# Mutating a nanobody against a DUF1330 protein

A glutamine on a strand of the target, a bacterial DUF1330 domain-containing protein, lay where the starting nanobody's binding loops, CDR1, CDR2 and CDR3, converged. Neighboring strands, loops and a helix completed the site.

Target: MIKPAYWMARSQVINPAEYSEYVKRAGPASRDYGAEILSRGGRFEILEGTLQFQRFVLVKYPSFDAAMDFYHSQAYREAAAFRLSGAGINELVIVEGEDSG

Starting nanobody: EVKLVESGGGLVQPGGSLRLSCAASGFTFSDYFMGWYRQTPGKQRDLVADISTSGNPVYGDSVKGRFTISRDNTKNTVYLQMNSLKPEDTAVYYCARWDLSWGFADFYWGQGTQVTVSS

Modelled complex:
């Protein structure tokens, strides 16, 4: 039985033009891997902790392998180049869900 | 129509202070993060400060400890208090509201206000 997985990111946006190129490309490319967008950098509140971020993203994938395959895909690496040029600081994790499909 | 109007820029000596204001209209101000970005000639706009709906700030590394962002939701206004100004702070400062979703990105910008730090 395949458990879903969750792509969880938090970001500090440094260069908005370059970061925009990242998200515009990464989002559509993720659909080929079954991505379901649960939160698209919407409203959030940091209730505890000392880290400061401007944006949170939550994306559900049909499996852990699907999320990992997207992360390692050429499409994602090309999109991420816009972010890795210094346009933003991301903390990104993929976690396996306990929920049933 | 989203509208952002900056004011408060000017010429100031190194070590001086300025306070920028951004008057917002055309949207429910209290529901959105607001930010300040700056641009020098030949470069793209970079983060100065951003503030959450509940007032939690984020700062660019070069301005931490010197600049303070704040908001007044009753006046639909976001502020940037700039202290200990340096020549490298010289730039056009833009007020911003942004929607940055997975696969979608919009930025709404003001016209900008010039800050010049020079002896």

All structures and binding changes here were computed, not measured in the lab. Numbering runs sequentially along each chain rather than by an antibody scheme. Target residues are marked as such, and all others belong to the nanobody.

Step 1. The predicted outcome of D50K, S54D and N56Q, all in CDR2, was a large loss of binding. D50 had rested against target Q54, and S54 had hydrogen-bonded to target E45. The variant had no reliable pose, but reversing the charge at 50 and setting an acid beside a glutamate were both plausible costs. The starting design was kept.

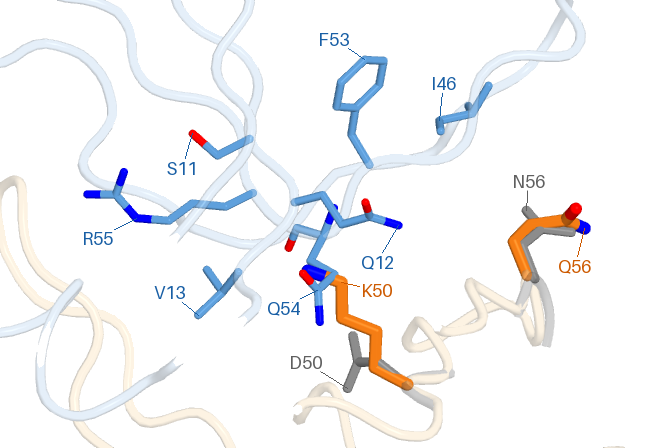
D50K and N56Q, laid onto the earlier pose near target I46 and Q54, with old side chains gray, new ones orange and target residues blue. Throughout, dashed lines are the polar contacts of just the one model drawn; the text counts only contacts that most of the models share.

Step 2. Once A105L was made in CDR3, the modeled interaction was strengthened. Alanine had touched target S20 and K24, whereas leucine reached target V13, Y19, S20 and R55. The larger nonpolar side chain probably filled space between helix and strand, outweighing lost hydrogen bonds from L100 and S101 to target R55 and R40. This became the best design so far.

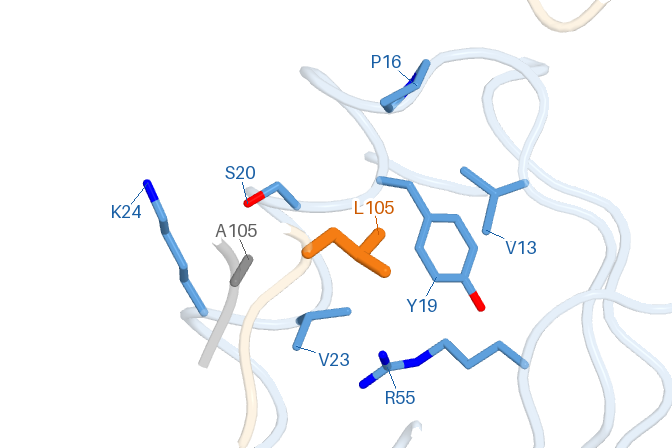
A105L among target V13, Y19, S20 and R55.

Step 3. S54H with G103T was expected to weaken the complex. Histidine kept the hydrogen bond to target E45, but T103 in CDR3 found no steady partner, and L105 lost target R55. A branched residue replacing glycine may have strained the loop, although neither mutation was tested alone.

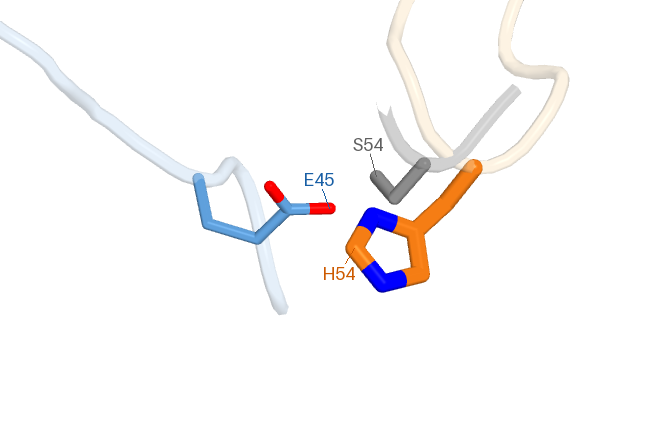
S54H beside target E45.

Step 4. When W98L and L105V were modeled, the complex was destabilized. Both original CDR3 side chains had leaned on target V13, with W98 also covering target Q54. Shrinking them may have left a gap, but the new pose was too uncertain to tell.

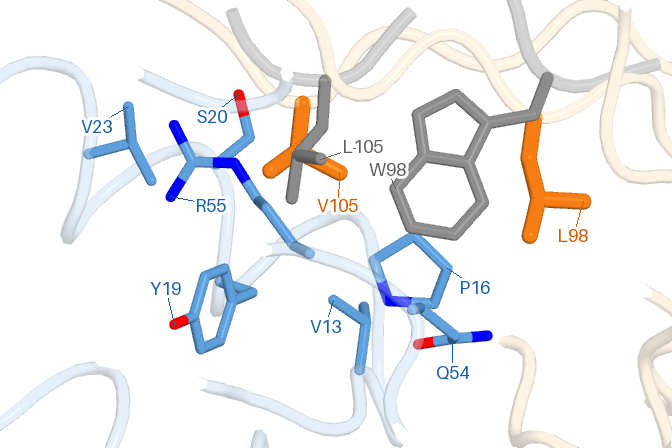
W98L and L105V near target V13, Y19 and Q54.

Step 5. The predicted outcome of F33V, N56W and G103A was essentially no change in binding. Position 33 in CDR1 gave up target F44, and D50 lost a hydrogen bond to target Q54, while W56 settled against target I46. Gains and losses may have canceled, and the mutations were not kept.

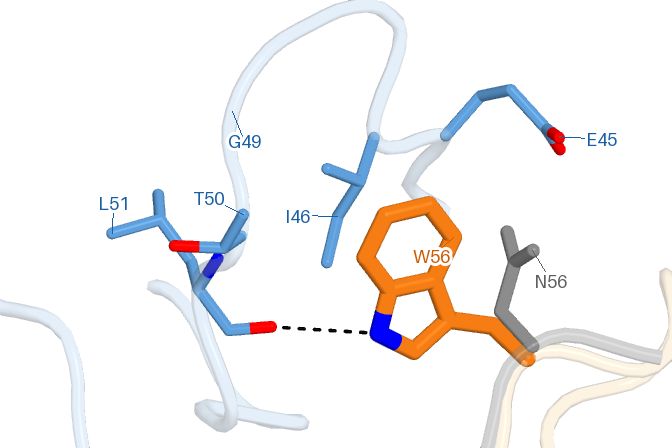
N56W near target E45, I46 and L51.

Step 6. Once D50H, S52H and L105I were made, the modeled interaction was severely undermined. D50 had hydrogen-bonded to target Q54, while S52 had lacked a steady partner. The rings might have crowded CDR2, or isoleucine's earlier branching might have fitted the helix poorly, but no dependable pose emerged to decide.

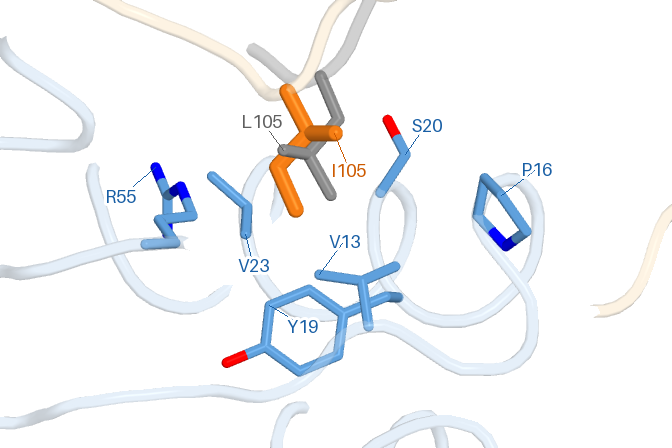
L105I near target V13, Y19 and S20.

Step 7. Y59F in CDR2 was expected to leave the complex about unchanged. Tyrosine had only grazed target Q12 and Q52, and phenylalanine still grazed the former. The hydroxyl seemed dispensable, but the best design so far retained it.

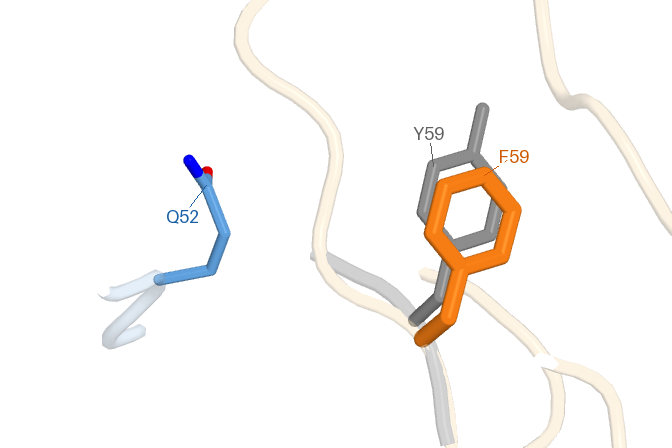
Y59F beside target Q52.

Step 8. When P57H and Y59T were modeled, the complex was destabilized. Position 57 still brushed target Q52, while position 59 lost its faint contacts. Such small differences did not explain the result.

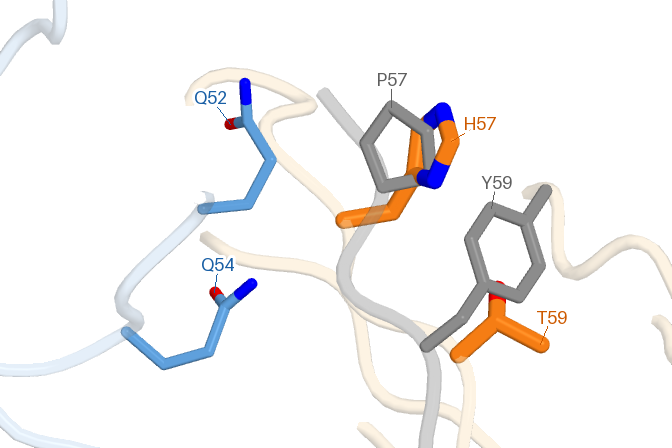
P57H and Y59T near target Q52 and Q54.

Step 9. The predicted outcome of F33M and L100F was a large improvement in binding. Flexible methionine kept target F44 and added target Q54. In CDR3, leucine had merely skimmed target G41, whereas phenylalanine lay along target G42, R43 and F44. Broader packing probably helped, though the credit could not be divided. Both mutations were carried forward.

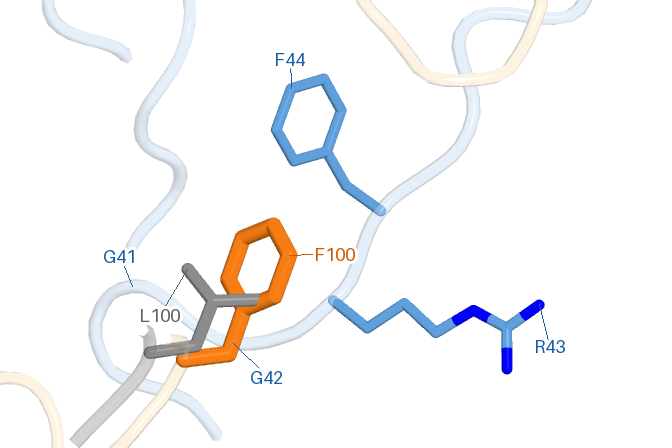
L100F beside target G41, G42, R43 and F44.

Step 10. Once M33R and G103D were made, the modeled interaction was undermined. D103 formed a salt bridge with target R40, but R33 held only target F44 and lost target Q54. Charged groups pay to shed water at an interface, and the new pairing may not have covered that cost.

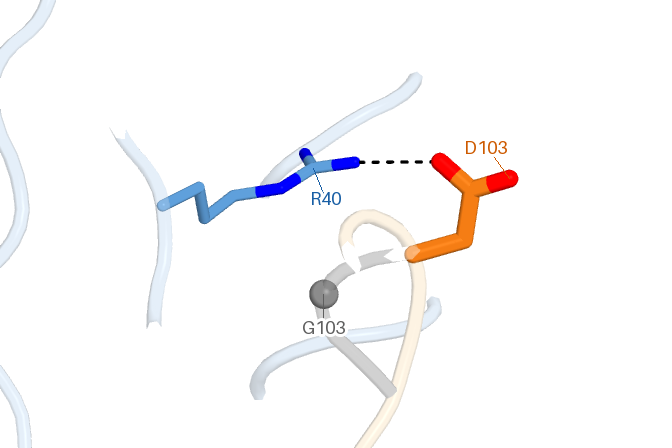
G103D near target R40, with the old binder laid onto the new pose.

Step 11. D50Q was expected to weaken the complex greatly. Glutamine still hydrogen-bonded to target Q54, but the Y59 backbone lost its bond to target Q52. Aspartate's short reach, its charge or both apparently mattered beyond the hydrogen bond itself.

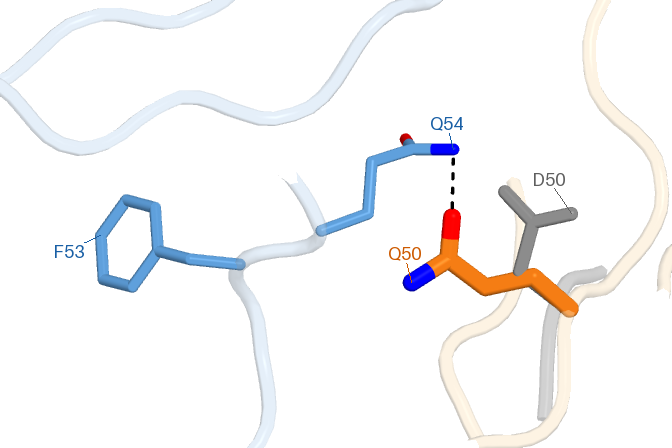
D50Q near target F53 and Q54.

Step 12. When G103N was modeled, the complex was about as stable as before. Like glycine, asparagine made only glancing contacts, including target V23 and R40. Elsewhere N56 gained target I46, while F100 lost target G42 and L105 lost target Y19. Glycine stayed.

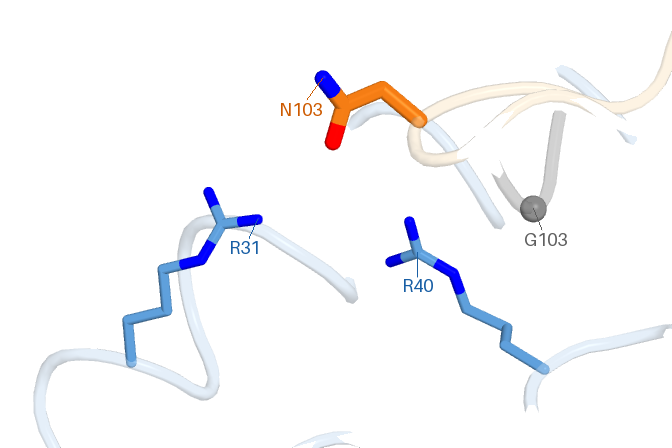
G103N near target R31 and R40, with the old binder laid onto the new pose.

Step 13. The predicted outcome of M33R and S54G was a loss of binding. Arginine only skimmed target F44 and Q54, where methionine had fitted closely, and glycine had no hydroxyl to offer target E45. Either change could have been responsible.

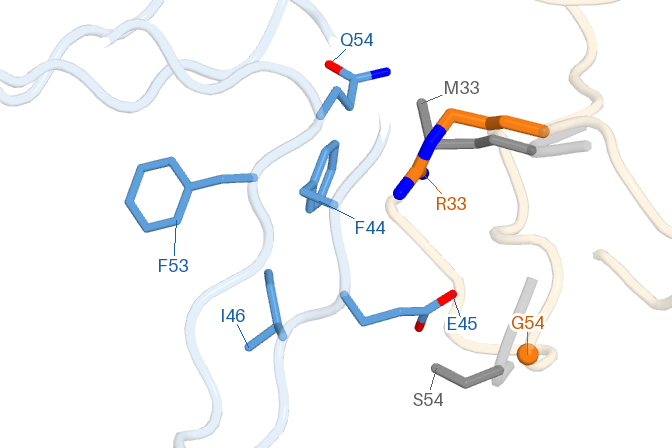
M33R and S54G near target F44, E45 and Q54.

Step 14. Once V58L, L105K and F107A were made, the modeled interaction was severely undermined. V58 had sat against target Q12 and Q52, L105 against target V13, Y19 and S20, and F107 against target P16. No trustworthy pose remained. Putting a charge in a largely nonpolar niche and removing the ring from the proline were likely liabilities.

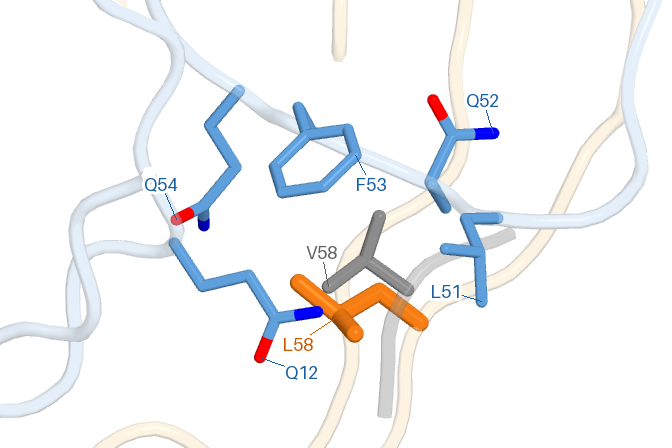
V58L near target Q12 and Q52.

Step 15. S54T with L105G was expected to weaken the complex. Threonine preserved the hydrogen bond to target E45, but glycine surrendered all of leucine's packing, making it the likelier cause. F104 picked up target V13 and Y19, apparently without making up the difference.

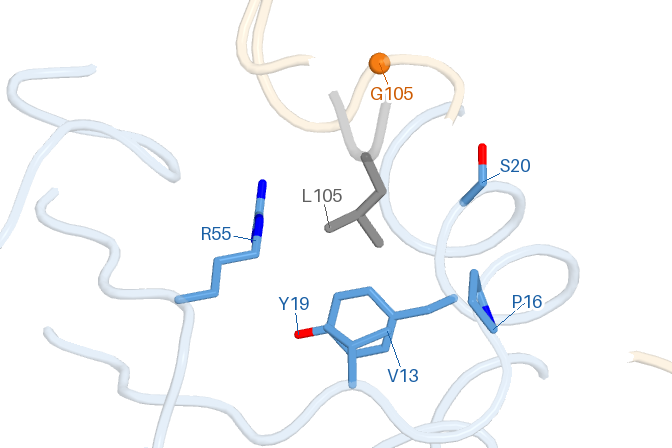
L105G near target V13, Y19 and S20.

Step 16. When D50S and F100H were modeled, the complex was destabilized. Serine still bonded to target Q54, but the more polar histidine ring left target G42, R43 and F44. L47 also lost target Q12, and Y59 its backbone bond to target Q52, so the cost may have been widely spread.

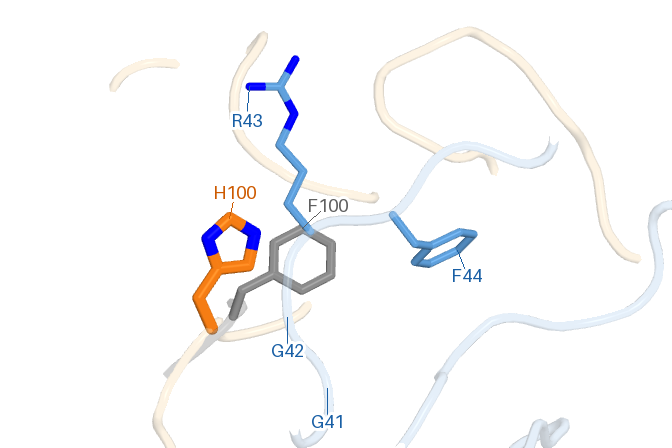
F100H near target G42, R43 and F44.

Step 17. The predicted outcome of V58N in CDR2 was a large loss of binding. Asparagine kept valine's contacts and added hydrogen bonds to target Q12 and the backbone of target Q52. However, Y59 lost its backbone bond to target Q52, and F100 lost target G42. This exchange did not clearly account for so large a drop.

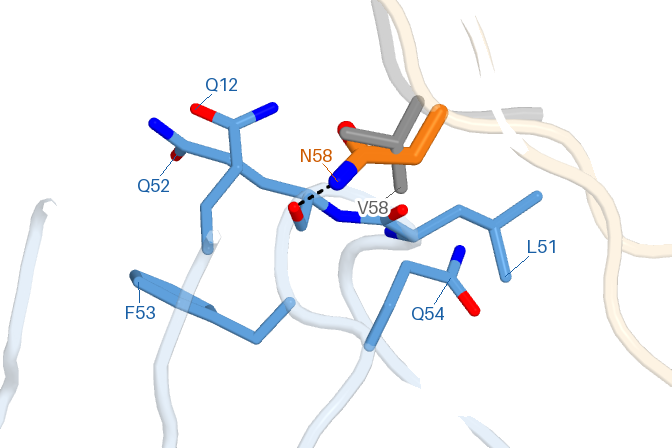
V58N near target Q12, Q52 and Q54.

Step 18. Once V58S, F100S and S101E were made, the modeled interaction was strengthened. S58 hydrogen-bonded to target Q12, and the Y59 backbone switched its bond from target Q52 to target Q12. S100 gave up the ring's packing and E101 had no steady partner, but F104 settled onto target R40. The rearrangement seemed to repay the lost packing, though no single mutation could be credited. All three were kept.

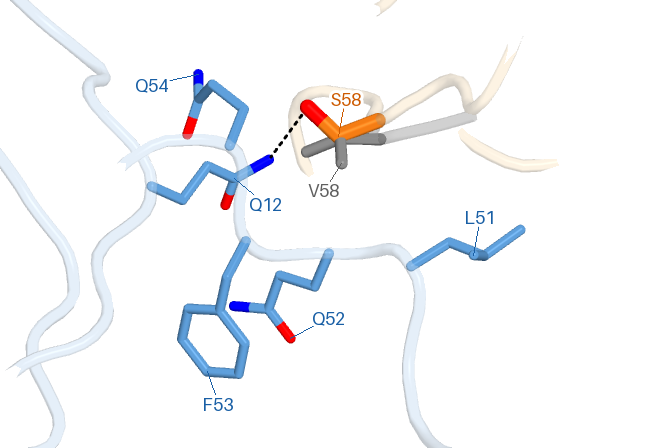
V58S near target Q12 and Q52.

The best design overall carried F33M, V58S, F100S, S101E and A105L. It was predicted to bind far better than the start, with a confidently modeled interface.

Final nanobody: EVKLVESGGGLVQPGGSLRLSCAASGFTFSDYMMGWYRQTPGKQRDLVADISTSGNPSYGDSVKGRFTISRDNTKNTVYLQMNSLKPEDTAVYYCARWDSEWGFLDFYWGQGTQVTVSS

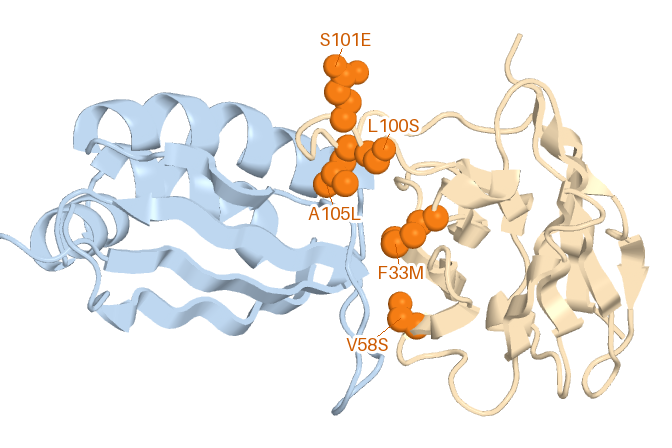
The final complex, with the target pale blue, the nanobody pale orange and side chains that differ from the start as orange spheres.

The predictions most clearly favored leucine at 105, against target V13, Y19 and S20, and aspartate at 50, bonded to target Q54. Every variant replacing that leucine or aspartate fared worse, though most carried other mutations too. Around target Q54, the favored design used the largely nonpolar M33 and W98. Small hydroxyl side chains at 54 and 58 served target E45 and Q12, while the aromatic Y37, F107 and W109 surrounded target P16. Framework Q44 and L47 also made contacts but were never varied. Position 100 had no single preference, since both phenylalanine and serine appeared in improved combinations.

The predictions disfavored glutamine at 50, asparagine at 58, and combinations that put arginine at 33 or shrank W98 or F107. An added hydrogen bond or salt bridge did not guarantee better predicted binding, so each is best weighed against what shifts elsewhere in the interface.